Designing a minibinder against a Flavobacteriaceae MPN domain

The target is an MPN domain-containing protein from Flavobacteriaceae, possibly a single domain of a larger chain, and the binder is a helical miniprotein of 73 residues.

Target sequence: MKRIATFRDYLGELTVTYKRTEKFIKKIGSSQDAAEFMRPYFEQCMDHQEEFKVLHLNNSNQVVNIHHVSSGSDVGTVVDVKAVVRNILHINTKSAILIHNHPSGGTKFSQSDIDLTRKIKEACLLFDIVVLDSLIITRETYRSMADEGVI

Starting binder: QSAIFFFLRILIERMGDETREVFLLALDIVEEEIAELEENEDADPERRKYVKKRVRKVEKVIARQAKEFIRRQ

Modelled complex:
Amino acid sequence: MKRIATFRDYLGELTVTYKRTEKFIKKIGSSQDAAEFMRPYFEQCMDHQEEFKVLHLNNSNQVVNIHHVSSGSDVGTVVDVKAVVRNILHINTKSAILIHNHPSGGTKFSQSDIDLTRKIKEACLLFDIVVLDSLIITRETYRSMADEGVI
Amino acid sequence: QSAIFFFLRILIERMGDETREVFLLALDIVEEEIAELEENEDADPERRKYVKKRVRKVEKVIARQAKEFIRRQ
């Protein structure tokens, strides 16, 4: 997918824009909806490498953007919180969902995952942007911090 | 401008560690946006408008929350 500037010249970062083959825009109504929507974007890395992505939603919970943030070992300790928040602010949507995969198949939230999510959520809230959830995706399943009351 | 951000950083120093980190992050982001506009003489007027609006938002939110934190001391 090629880089697309969604707001004039302010984006020097790689942004993945959701592209639909039909007229309808995908609406996210649950953690399951978000996981199902995002799973194809993790197919290349699912069993090989952790990746961290952010799903951007408008006020109607419709997908407007997907941002690939990082790849590598243990995403919870290497994600650049400033880059994540800066990108969310540049897209200027009202809510976001954080997603990463676990190649091992484990779905336990590490303390690093929780700390990262809380920091991003607090920073976004300063700008009236709500981080709705943080998901772990594996080949077989997903888990949601919001569904489990972690956030 | 930068004088306001300098003053806001002074207020932030009195806050708790987690809040301080988050607010410093927000100021860093906004300062970077301003610097990018200043280096681009032909910056799109719409881009300048967005950045100016974000700067005011950051100033207002941080100043209000820093004042509330100090008041609760």

The site spans two helical stretches of the target. Val81, Val85, Leu89, Ala123, Leu126 and Phe127 offer hydrophobic surface, accompanied by the charged Lys82, Arg86, Lys119 and Glu122. The binder meets them with its second and third helices.

All structures and outcomes here are model predictions, and experiments might show something different. Each candidate carries mutations in the parent, the best binder so far, and is compared with it.

1. F23R, I29K and E33I together are disfavored by the calculation. In the parent's second helix, Phe23 rests on target Leu126, Ile29 lies against target Lys82, Val85 and Arg86, and Glu33 has no steady partner. The candidate cannot be placed reliably, perhaps because two hydrophobic contacts become positive charges, one beside basic target residues.

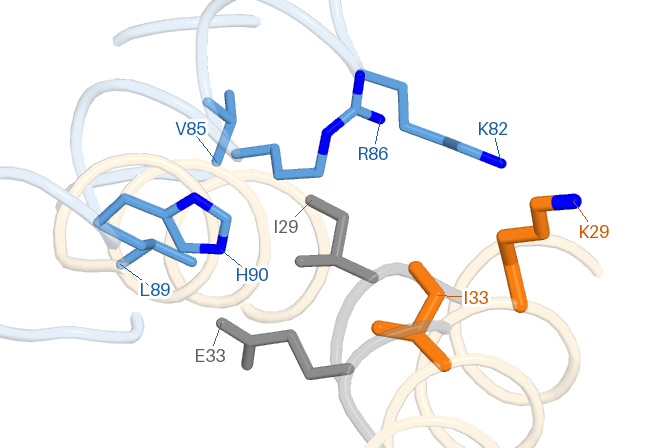
I29K and E33I overlaid on the parent's pose near target Lys82, Val85, Arg86 and His90, with old side chains gray, new ones orange and target residues blue. Dashes in these pictures mark polar contacts in a single prediction; the text counts only contacts that most of the models share.

2. With I29N and R47D, the predicted effect is negative. Binder Arg47, in the third helix, only grazes target His90, so the likelier cost is exchanging the well-packed Ile29 for a small polar amide. No dependable pose emerges to check this.

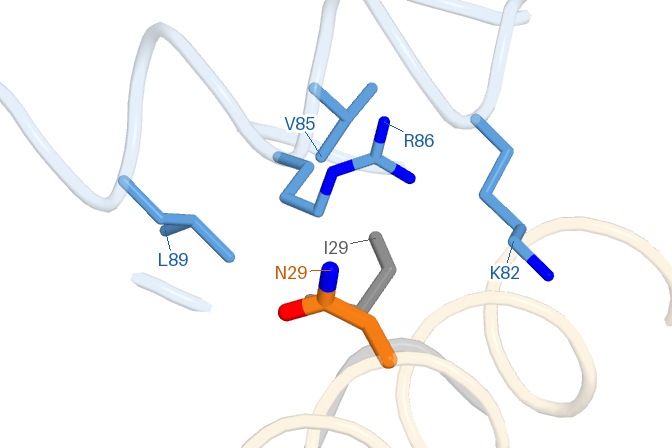
I29N superimposed on the parent's pose, with target Lys82, Val85, Arg86 and Leu89.

3. The pair K57M and V58G is computed to be unfavorable, and its placement is uncertain. Both third-helix residues lean on target Phe127 in the parent. Methionine gives up the lysine's charge, while glycine removes a packing side chain and tends to destabilize helices. Either could matter.

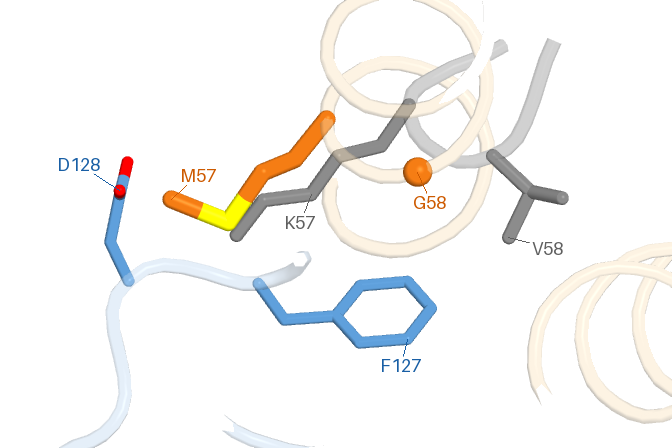
K57M and V58G beside target Phe127 and Asp128.

4. E21D with E46Y leaves the modelled interface about as good as before, and the parent is retained. Binder Glu21 forms a salt bridge with target Lys119, which the shorter aspartate scarcely reaches. Position 46 makes no steady contact either way, though binder Tyr50 gains packing on target Asn92. That gain may offset the loss, or the retained negative charge may suffice.

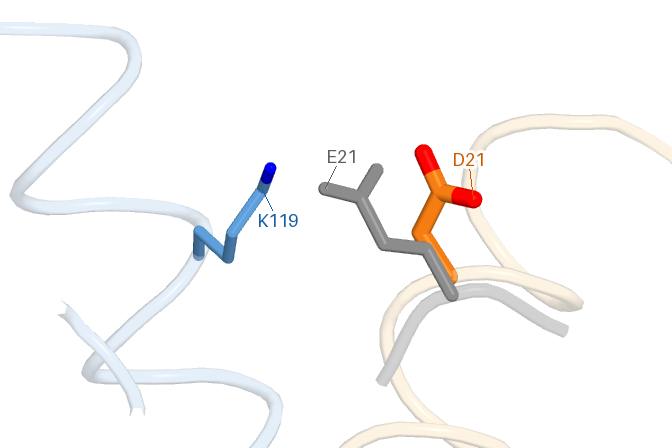
E21D and target Lys119.

5. Under E21R, A26T and I29Q, the modelled interface deteriorates. No trustworthy pose is found, but each mutation has a plausible cost. Arginine would face target Lys119 with a like charge, threonine adds polar bulk where binder Ala26 meets target Phe127, and glutamine replaces the hydrophobic Ile29.

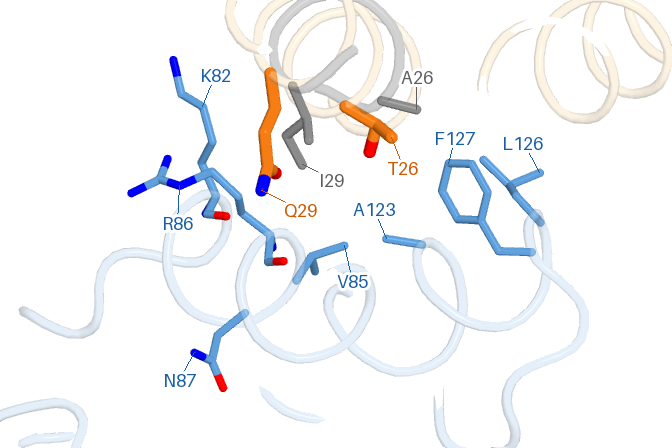
I29Q and A26T laid onto the parent's pose, with target residues including Val85, Arg86, Leu126 and Phe127.

6. Combining A26F and E32D makes the modelled interaction weaker, with no well-defined pose. A phenyl ring may not fit where binder Ala26 touches target Phe127. Binder Glu32 forms salt bridges with target Lys82 and Arg86, and aspartate keeps the charge but has less reach.

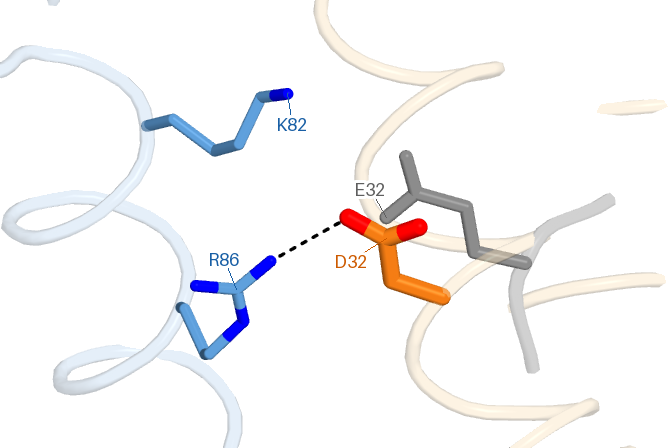
E32D with target Lys82 and Arg86.

7. The calculation disfavors L25Y with I29K. In the parent, Leu25 covers target Val81 and Lys82, one helical turn from Ile29. Tyrosine may crowd that spot, and lysine again brings positive charge toward target Lys82 and Arg86. The docking is unreliable, as with every Ile29 replacement so far, although none was tested alone.

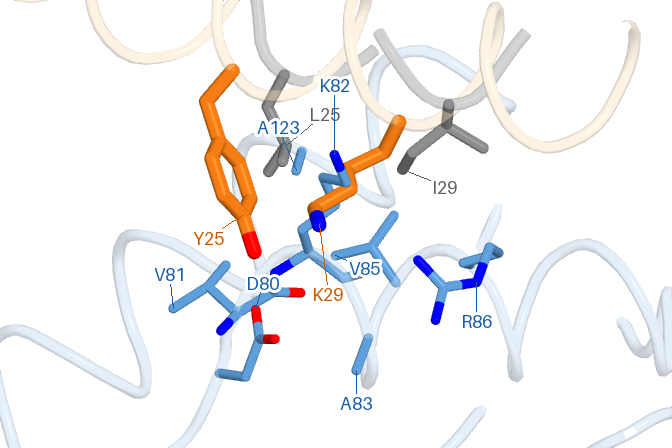
I29K and L25Y overlaid on the parent's pose around target Val81, Lys82, Val85 and Arg86.

8. V22I with K60R is favored by the calculation, and this candidate becomes the parent. Binder Val22 packs against target Glu122, Ala123 and Leu126. Isoleucine, one carbon larger, keeps the first two and trades Leu126 for Lys119. Position 60 has no steady contact before or after, so a better fit at 22 is the likelier explanation.

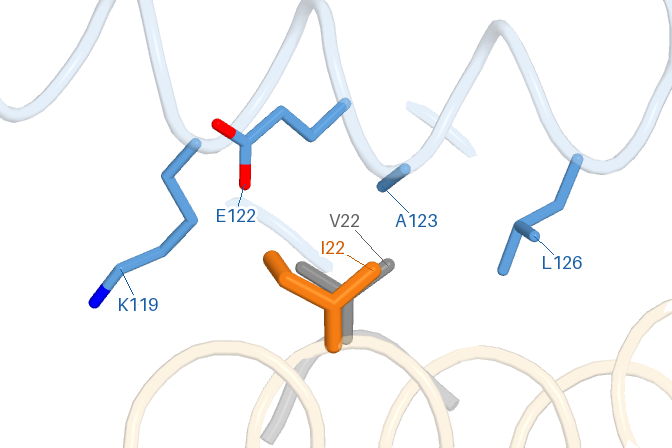
V22I among target Lys119, Glu122, Ala123 and Leu126.

9. For F23I, E32D and K57Y, the predicted effect is strongly negative. In this parent, Lys57 forms a salt bridge with target Asp128, which tyrosine cannot replace. The candidate also shortens the acid facing target Lys82 and Arg86 and removes the ring resting on target Leu126. Its pose is too uncertain to apportion the cost.

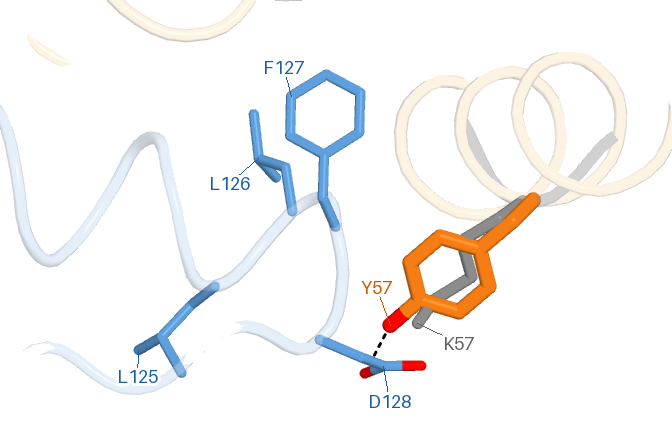
K57Y near target Leu126, Phe127 and Asp128.

10. The modelled interaction gets much weaker with E32R, R54E and K57R, and no convincing placement is found. Arginine at 32 would turn attraction to target Lys82 and Arg86 into repulsion. Glutamate puts an acid where binder Arg54 lies across target Leu89 and Phe127. K57R preserves the charge facing target Asp128 and seems the mildest of the three.

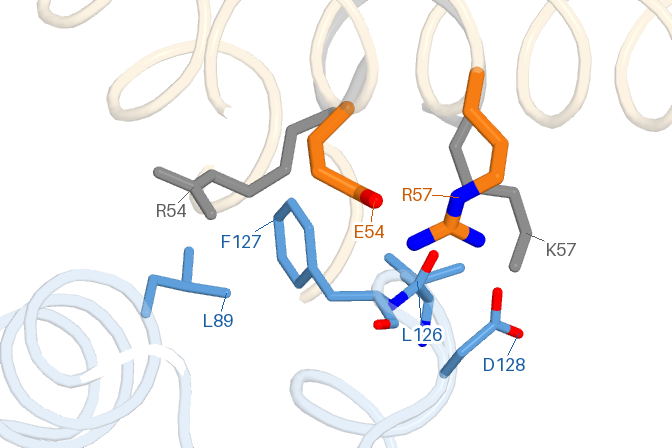
K57R and R54E superimposed on the parent's pose, with target Leu89, Phe127 and Asp128.

11. With Y50Q and V61A, the modelled interface improves, and both are carried forward. In the binder's third helix, glutamine only brushes target Asn92, as tyrosine did, and alanine gives up most of valine's contact with target Leu126. Binder Lys57, however, gains packing on target Phe127. Smaller side chains may let the helix settle better, but the contacts do not establish the cause.

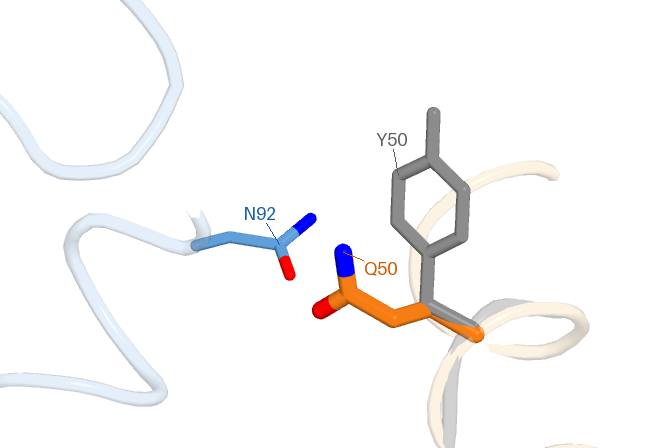
Y50Q and target Asn92.

12. L25N with D44E is computed to be highly unfavorable. Binder Leu25 covers target Val81, Lys82 and Val85, whereas asparagine makes only glancing contact with Lys82 and Arg86, and the binder adopts a different pose. Loop position 44 has no steady partner in either form, which points to lost hydrophobic packing at 25.

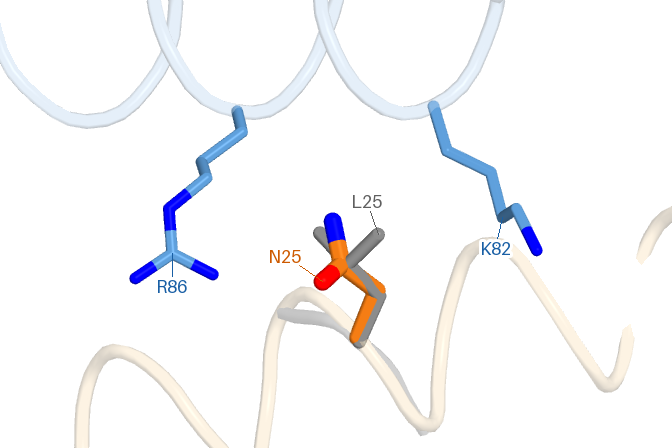
L25N near target Lys82 and Arg86, with the parent laid onto the candidate's pose.

13. V58L alone has a large positive predicted effect and gives the new parent. Both valine and leucine pack on target Phe127, so the partner is unchanged. Leucine reaches farther and suits a helix better than the beta-branched valine, and it probably fits the ring more snugly.

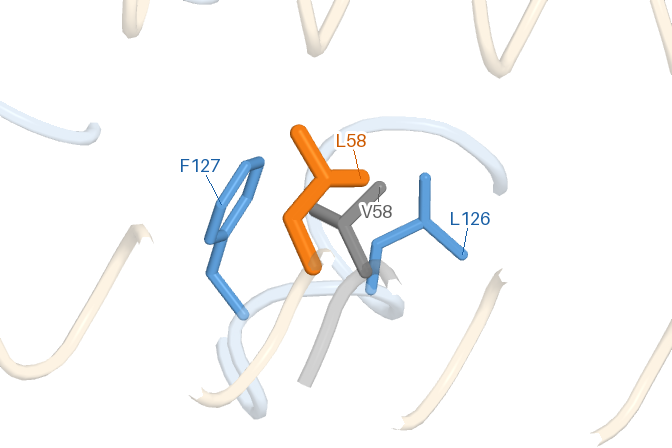
V58L beside target Leu126 and Phe127.

14. The single mutation E21Q is disfavored by the calculation. Glutamine is similar in size but neutral, and it loses the salt bridge to target Lys119. Added packing of binder Leu25 on target Val81 does not compensate. Since aspartate was tolerated in candidate 4, negative charge here may matter more than a close ion pair.

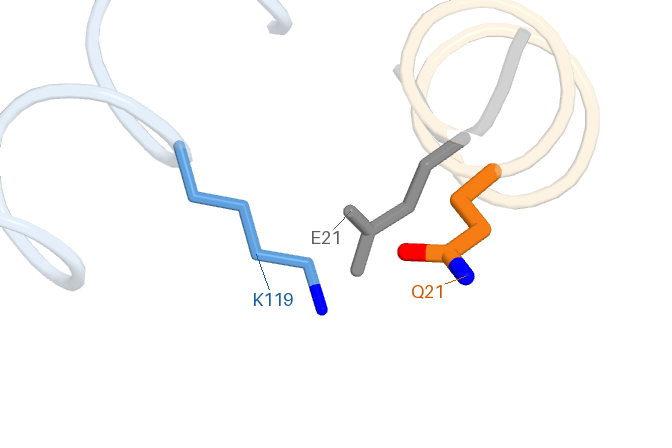
E21Q and target Lys119.

15. The modelled interface deteriorates sharply with I22K and E32L. Lysine gives up isoleucine's packing and only skims target Glu122 and Leu126, while leucine cannot form salt bridges with target Lys82 and Arg86. Binder Asp28 picks up Lys82, but binder Lys57 loses its packing on target Phe127 and Asp128 and its hydrogen bond to the Phe127 backbone. The disturbance thus extends to the third helix.

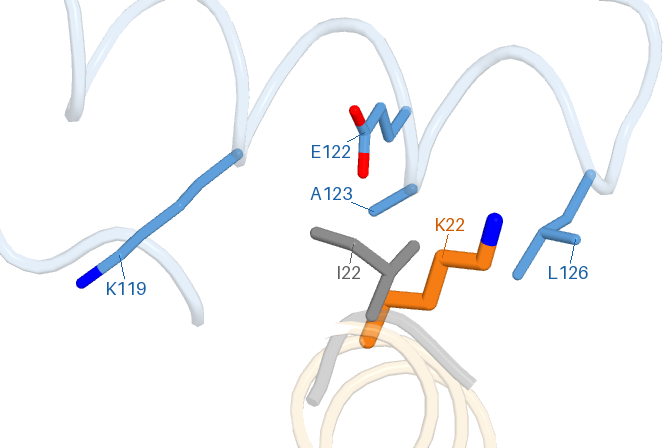
I22K among target Lys119, Glu122, Ala123 and Leu126.

16. R47L with R54K is computed to be roughly neutral, so the parent stays. The binder loses hydrogen bonds from Arg47 to target His90 and from Arg54 to the target's Leu89 backbone, while Lys54 still packs on Leu89 and Phe127. Neither bond appears essential.

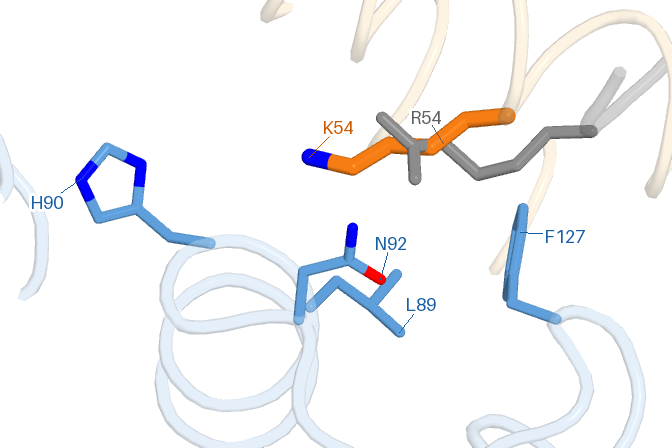
R54K with target Leu89, His90, Asn92 and Phe127.

17. F23A and K57L make the modelled interaction weaker. Alanine hardly reaches target Leu126. Leucine still packs on target Phe127 but forfeits lysine's hydrogen bond to that residue's backbone and its salt bridge to target Asp128. New packing of binder Leu25 on target Val81, and of binder Leu58 on Leu126, apparently falls short of covering these losses.

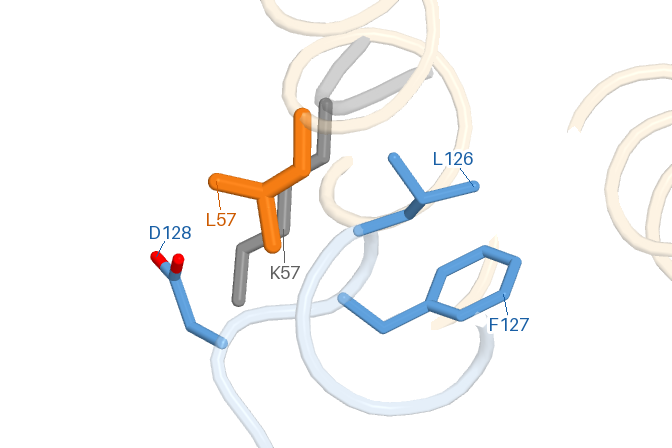
K57L beside target Leu126, Phe127 and Asp128.

18. E36V, A43V and R54N are together computed to be favorable, and all three are kept. Binder Val36, in the second helix, gives up glutamate's salt bridge to target Arg86 and packs on target Tyr10, as does Val43 from the following loop. Binder Asn54 keeps target Phe127 but releases Leu89. Binder Leu25 gains target Val81 and Val85, and Asp28 takes over the Lys82 salt bridge from Glu32. The new hydrophobic contact with Tyr10 plausibly helps, though no mutation is isolated.

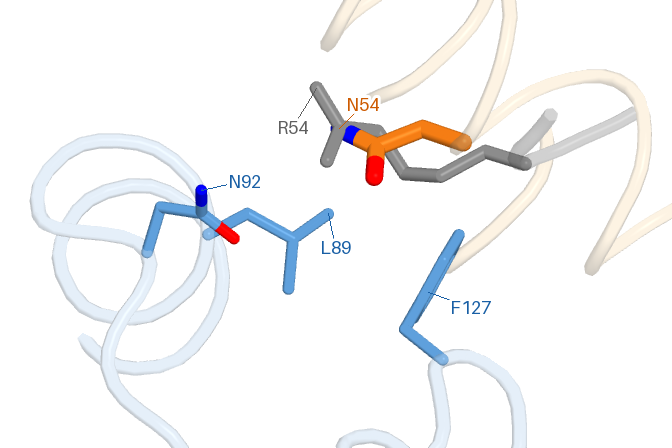
R54N near target Leu89, Asn92 and Phe127.

Candidate 18 is the best overall, with a confidently modelled interface and a large predicted advantage over the start. It carries V22I, E36V, A43V, Y50Q, R54N, V58L, K60R and V61A.

Final binder: QSAIFFFLRILIERMGDETREIFLLALDIVEEEIAVLEENEDVDPERRKQVKKNVRKLERAIARQAKEFIRRQ

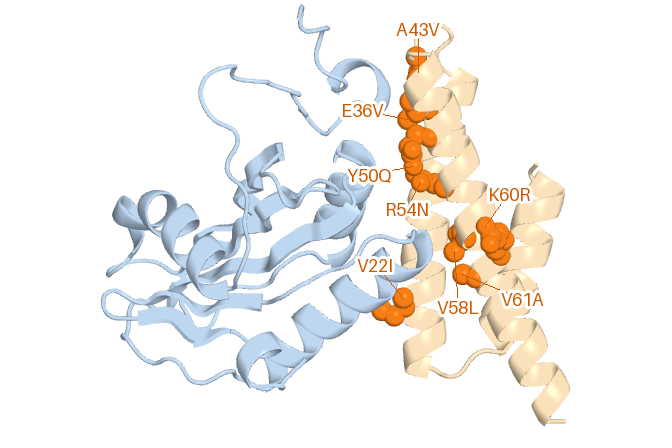
The final complex, with the target pale blue, the binder pale orange and side chains that differ from the start as orange spheres.

The predictions favor a binder that covers the target's hydrophobic surface with well-fitted side chains. Target Phe127 is central, surrounded by binder Ala26, Val30, Asn54, Lys57 and Leu58, and leucine at 58 is the clearest single gain. Binder Ile22 and Phe23 cover target Ala123 and Leu126, Leu25 and Ile29 cover the patch around target Val81 and Val85, and Val36 and Val43 extend the interface to target Tyr10.

Around this core, the calculations prefer complementary charges: an acid at binder position 21 for target Lys119, Asp28 and Glu32 for target Lys82 and Arg86, and Lys57 for target Asp128. Binder Gln50 adds a hydrogen bond to target Asn92, while positions 47 and 54 appear more flexible in their requirements.

The changes to avoid are neutralizing the acid at 21 and, on evidence from combined mutations, placing polar or charged residues at binder positions 22, 25 or 29, enlarging Ala26, removing the side chain at 58, or replacing Phe23, Glu32 or Lys57.